Student: The target is an ATPase from Cytophagales, possibly just one domain of it: MENTYPTIVAAVTGIISKNKGVKRSAILVKDNLKELGLDQLDVVDLILAVEKKYHITIPDEVPVETVTDLARFVYTHAAA

The starting nanobody is: QVQLVESGGGLVQAGGSLRLSCAASGSISGIFSMGWYRQAPGKQRELVAAIFASGNTDYADSVKGRFTISRDNAKNTVYLQMNSLKPGDTAVYYCNLVIRRRGSADVYWGQGTQVTVSS

Where do they meet?

Tutor: Numbering each chain sequentially, the binder's S33, Y37 and N96 hydrogen-bond to target Q40. Nearby, the target offers hydrophobic L41, V44 and I47, acidic E51, D60 and E65, and basic K34. All structures and binding changes here are computed, not measured.

Student: What does N56T/D58N/Y59R do in CDR2? N56 hydrogen-bonds to target E65, while D58 forms a salt bridge, and Y59 a backbone hydrogen bond, with target K34.

Tutor: Predicted affinity increases, making this the working design. T56 rests against E65, N58 touches K34 without the salt bridge, and R59 keeps the backbone bond. These contacts don't explain the gain.

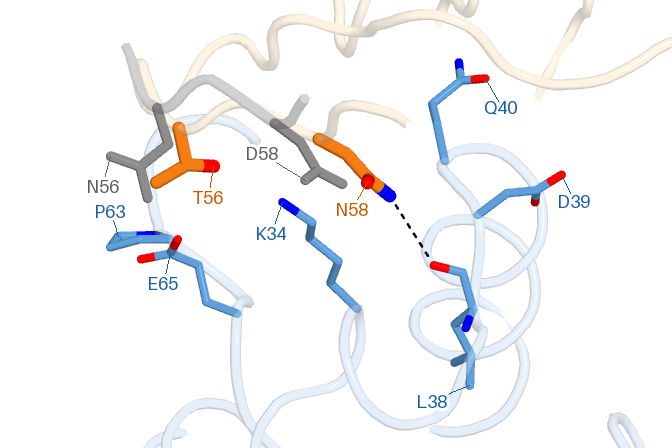
D58N and N56T near target K34 and E65, with old side chains gray, new ones orange and target residues blue. Throughout, dashed lines are the polar contacts of just the one model drawn; only those that persist from model to model count as bonds in the text.

Student: And I31H/A53K/N96V? I31 in CDR1 grazes target D60, A53 in CDR2 lies against it, and N96 in CDR3 hydrogen-bonds to target Q40.

Tutor: It is predicted to be strongly deleterious, and no reliable pose emerges. Valine's side chain cannot hydrogen-bond and lysine may crowd the target, but neither is tested alone.

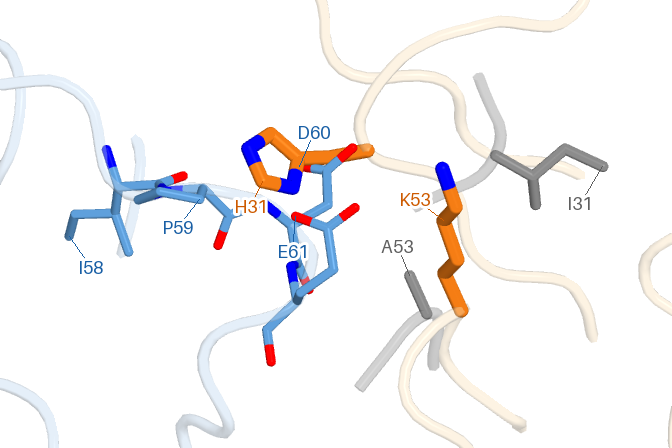
I31H and A53K near target D60, laid onto the earlier pose.

Student: What about I31N/A53Y/R100Y? I31 and A53 border target D60. R100 in CDR3 forms salt bridges with target E51 and D60 and hydrogen-bonds to the backbone of target I58.

Tutor: Predicted affinity decreases sharply, leaving the binder's placement uncertain. Lost charge at 100 or added bulk at 53 could be responsible.

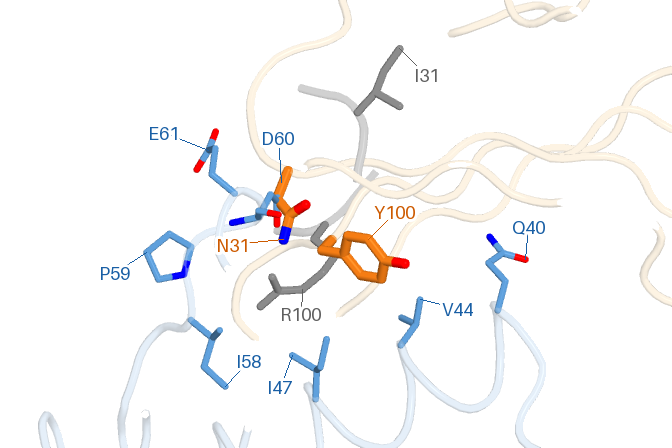
R100Y and I31N near target I47, I58 and D60, laid onto the earlier pose.

Student: M34S alters a CDR1 residue with no steady target contact. What happens?

Tutor: The change is predicted to be beneficial and joins the working design. S34 only brushes target Q40, but F52 now reaches target V43, T56 meets target P63, and S54 gains a backbone hydrogen bond with target D60. Y37 and W109 leave target L41. A smaller residue may let the neighbouring loops settle differently.

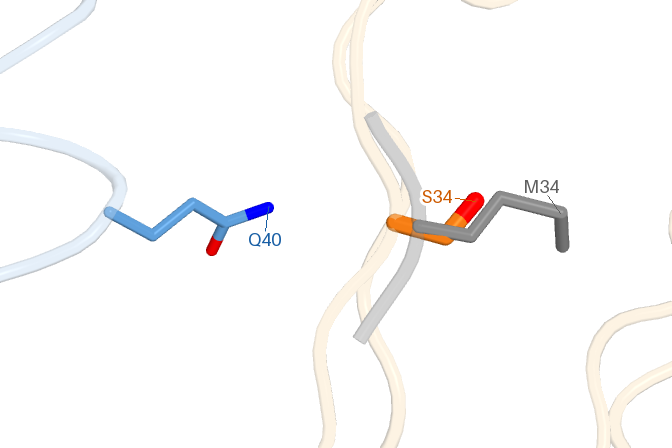
M34S beside target Q40.

Student: N58 touches target K34. How does the reversal N58D fare?

Tutor: It is predicted to be neutral, so N58 stays. The salt bridge returns, while the F52, S54 and T56 contacts just gained disappear. An exposed charge pair may barely repay the cost of shedding water.

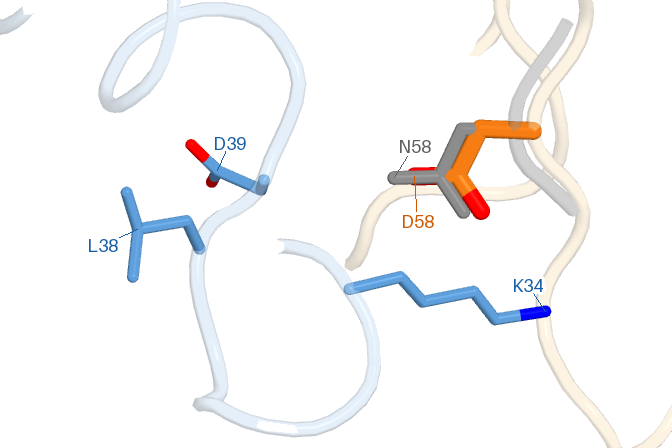
N58D near target K34, L38 and D39.

Student: What of S33R/G103A/V107F? S33 in CDR1 hydrogen-bonds to target Q40. In CDR3, G103 skims target L48 and V107 sits against target L41.

Tutor: There is a large decrease in predicted affinity, with no dependable pose. Arginine plausibly overfills the space beside Q40, though the other changes could contribute.

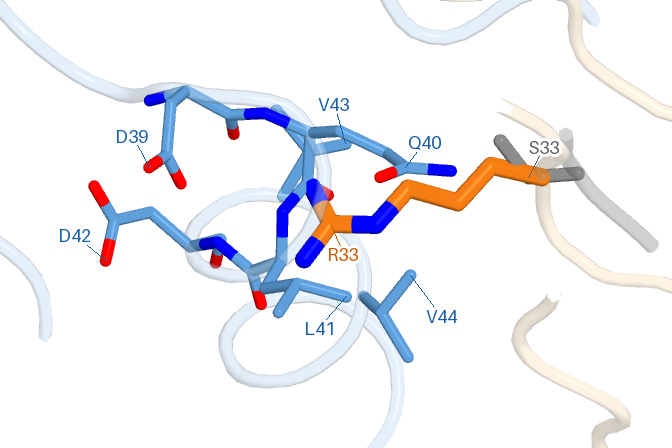
S33R near target Q40, laid onto the earlier pose.

Student: And F52L/A53L/R100Q? F52 covers target Q40 and V43, A53 meets target D60, and R100 pairs with target E51 and D60.

Tutor: This variant is predicted to be highly deleterious and cannot be placed with confidence. Glutamine lacks the charge for those salt bridges, and the leucines may fit poorly.

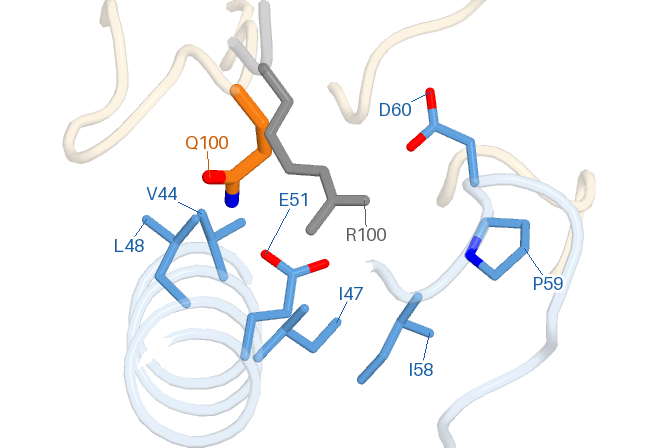
R100Q near target E51 and D60, laid onto the earlier pose.

Student: How about S54M/N96Y/S104I? S54 lies along target D60, E61 and P63, N96 bonds to target Q40, and S104 in CDR3 grazes target L48.

Tutor: Predicted affinity decreases greatly, and the new contacts are uncertain. Tyrosine may be too large to replace asparagine beside Q40, but its effect isn't isolated.

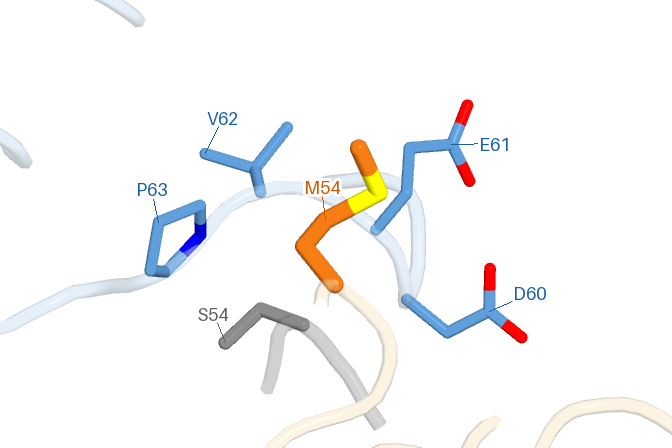
S54M near target D60, E61 and P63.

Student: What does S104R do alone, at that light contact with target L48?

Tutor: Predicted affinity is essentially unchanged, and the change isn't kept. Arginine also just grazes L48, suggesting room at this edge, although S54 loses its bond to target D60 and T56 leaves target P63.

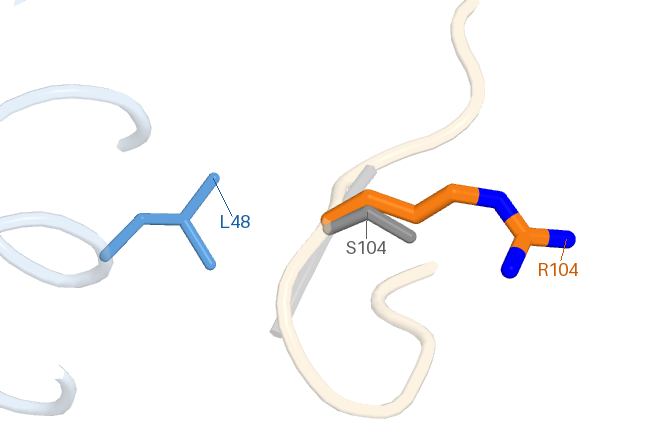
S104R beside target L48.

Student: And I28L/N58D/S104T? I28 in CDR1 has no stable contact, N58 touches target K34, and S104 brushes target L48.

Tutor: Together they are predicted to be neutral, so the working design stands. L28 stays off the target, T104 remains marginal, and D58 restores the salt bridge. R100 gains target V44, while contacts with target V43 and P63 go, perhaps cancelling the gains.

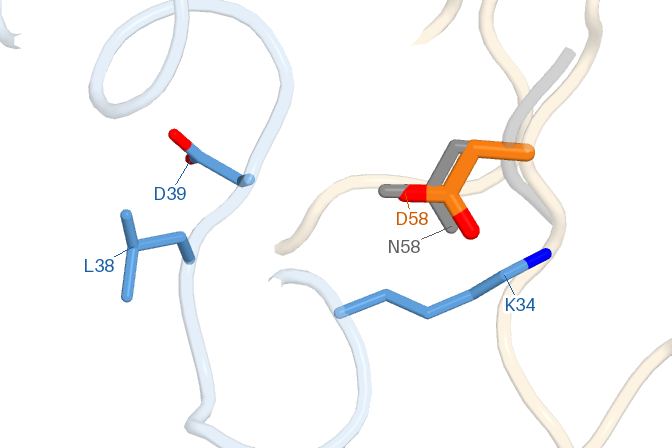
N58D with target K34, L38 and D39.

Student: What about T57I/R100K/S104Y? T57 in CDR2 skims target K34 and E65, R100 engages target E51, D60 and I58, and S104 grazes target L48.

Tutor: Predicted affinity increases, and this becomes the working design. K100 keeps arginine's salt bridges and hydrogen bond while also lying against target V44, I47 and L48. I57 has no steady contact, and Y104 hardly reaches L48. A105 gains target V44, and S54 loses its bond to D60. Lysine probably suits this spot because its hydrocarbon stem crosses a hydrophobic patch and its tip reaches the acids, though the three changes share the credit.

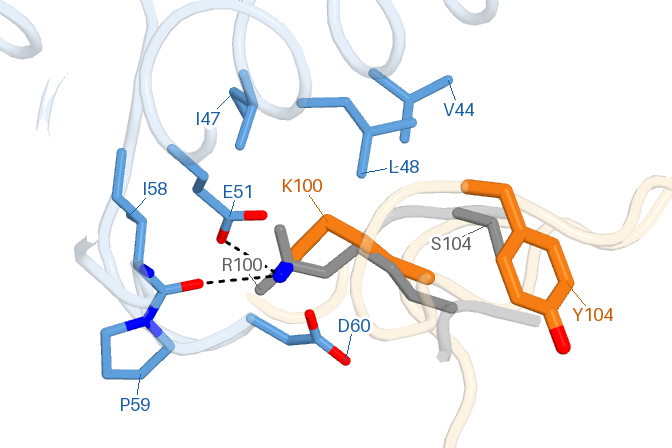
R100K and S104Y near target V44, I47, L48, E51 and D60.

Student: How does N58D/N96R/Y104K fare? N58 touches target K34 and now hydrogen-bonds to the backbone of target L38. N96 bonds to target Q40, and Y104 skims target L48.

Tutor: It is predicted to be severely deleterious, with no trustworthy pose. Since N58D and a positive charge at 104 are tolerated in earlier variants, suspicion falls on arginine crowding Q40.

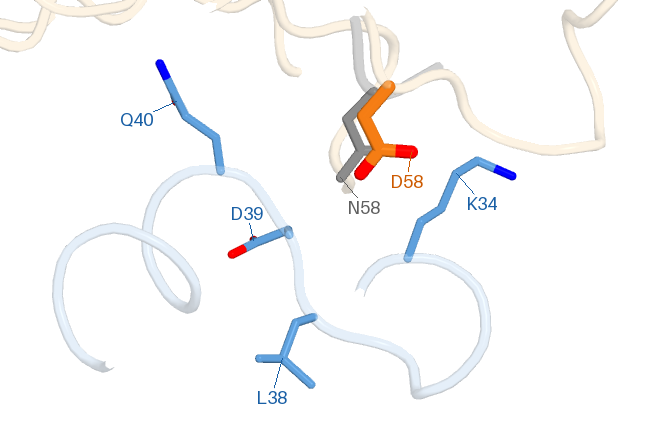
N58D near target K34 and L38, laid onto the earlier pose.

Student: And S34G/R59Y/G103I? S34 and G103 lightly touch target Q40 and L48 respectively, and R59's backbone bonds to target K34.

Tutor: Predicted affinity decreases steeply, and the pose is unresolved. Adding a glycine to one loop and removing one from another may disturb their shapes.

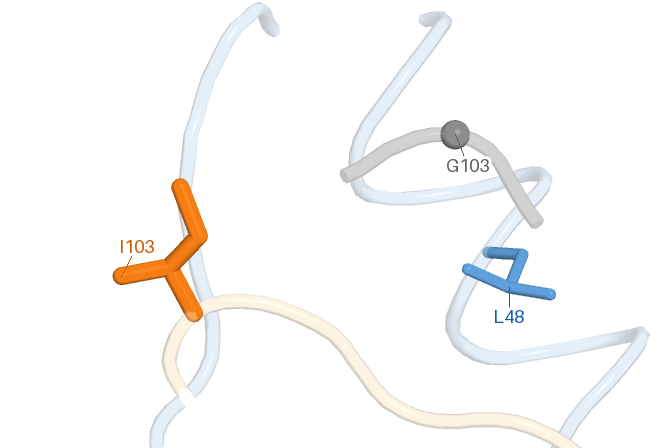
G103I beside target L48, laid onto the earlier pose.

Student: What happens with S54R/N58A/V98I? S54 rests on target E61 and P63, N58 contacts target K34 and L38, and V98 in CDR3 meets target V44.

Tutor: The variant is predicted to be strongly deleterious. R54 adds a salt bridge to target E65, I98 adds target Q40 and L41, and Y37 gains contacts with target D39 and Q40. However, A58 disengages, F52 leaves target V43, and K100 loses its bridge to target D60. The larger side chains may shift the binder away from more valuable contacts.

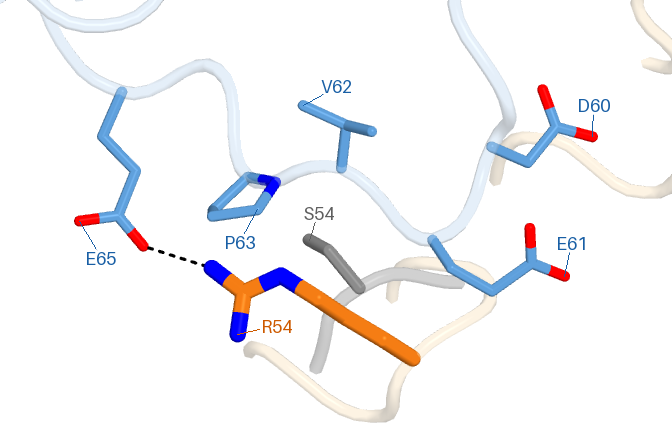
S54R near target E61, P63 and E65.

Student: What of S33G/S34L/T56G? S33 hydrogen-bonds to target Q40, S34 brushes it, and T56 leans on target E65.

Tutor: Predicted affinity decreases, though less steeply. G33 and L34 only graze Q40, as G56 does E65. Y37's hydrogen bond moves from Q40 to target D39, V98 meets Q40, and F52 and R59 lose their links to target V43 and K34. Weaker hydrogen bonding around Q40 is a plausible cause.

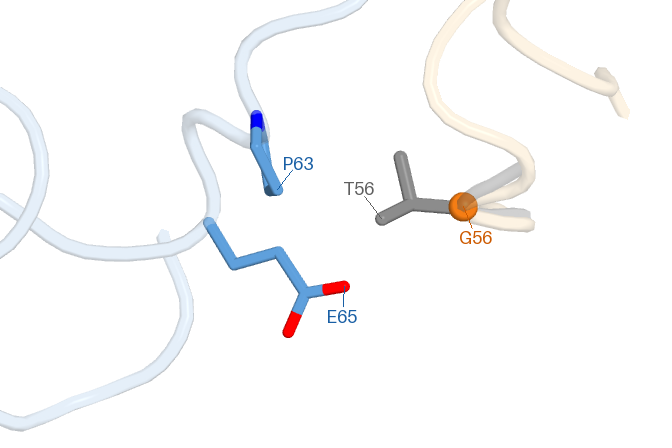
T56G near target P63 and E65.

Student: And R59Y alone, where the backbone bonds to target K34?

Tutor: It is predicted to be neutral, so R59 stays. The bond persists, presumably because it needs no particular side chain. T56 gains a hydrogen bond to target E65, while N58 loses its own to target L38. This suggests that the drop with S34G/R59Y/G103I involves the glycine changes.

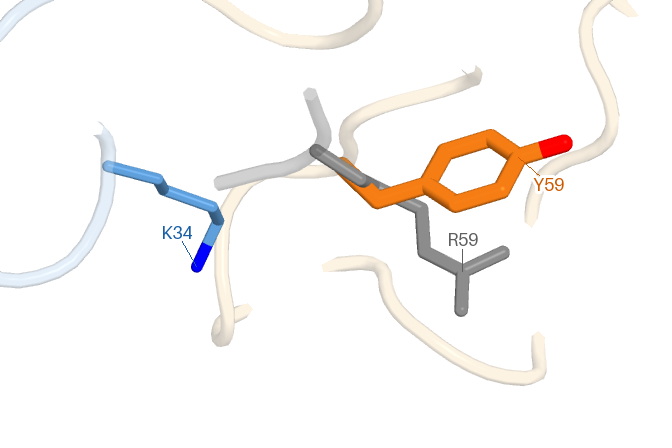
R59Y beside target K34.

Student: Which design comes out best overall?

Tutor: The one carrying M34S/N56T/T57I/D58N/Y59R/R100K/S104Y. Its predicted affinity is far above the start's, and its interface is confidently modelled: QVQLVESGGGLVQAGGSLRLSCAASGSISGIFSSGWYRQAPGKQRELVAAIFASGTINRADSVKGRFTISRDNAKNTVYLQMNSLKPGDTAVYYCNLVIKRRGYADVYWGQGTQVTVSS

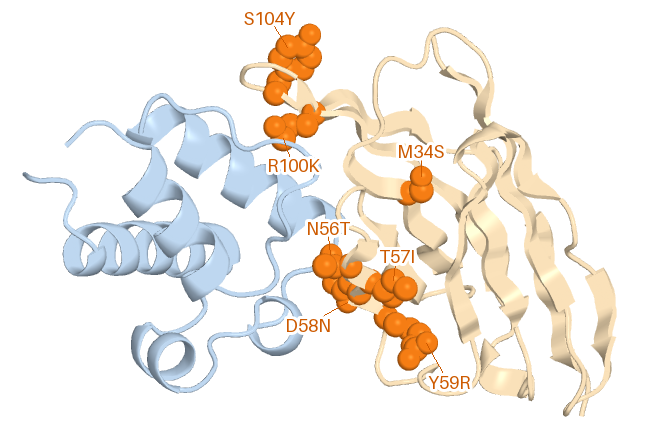
The final complex, with the target pale blue, the binder pale orange and side chains that differ from the start as orange spheres.

Student: So what does this target want from a binder?

Tutor: The predictions favor compact polar residues at binder positions 33 and 96, hydrogen-bonding with Y37 to target Q40. Hydrophobic F32, F52, V98 and V107 cover the adjoining helix. Position 100 appears to need a long, positive side chain that reaches target E51 and D60. Serine is preferred to methionine at 34, the only gain traced to a single change, while 59 and 104 tolerate varied side chains.

An extra salt bridge from position 58 to target K34 brings no predicted benefit. The predictions also argue against bulk at 33, 53, 54 and 96 and against removing the charge at 100, although these warnings all rest on variants with several changes.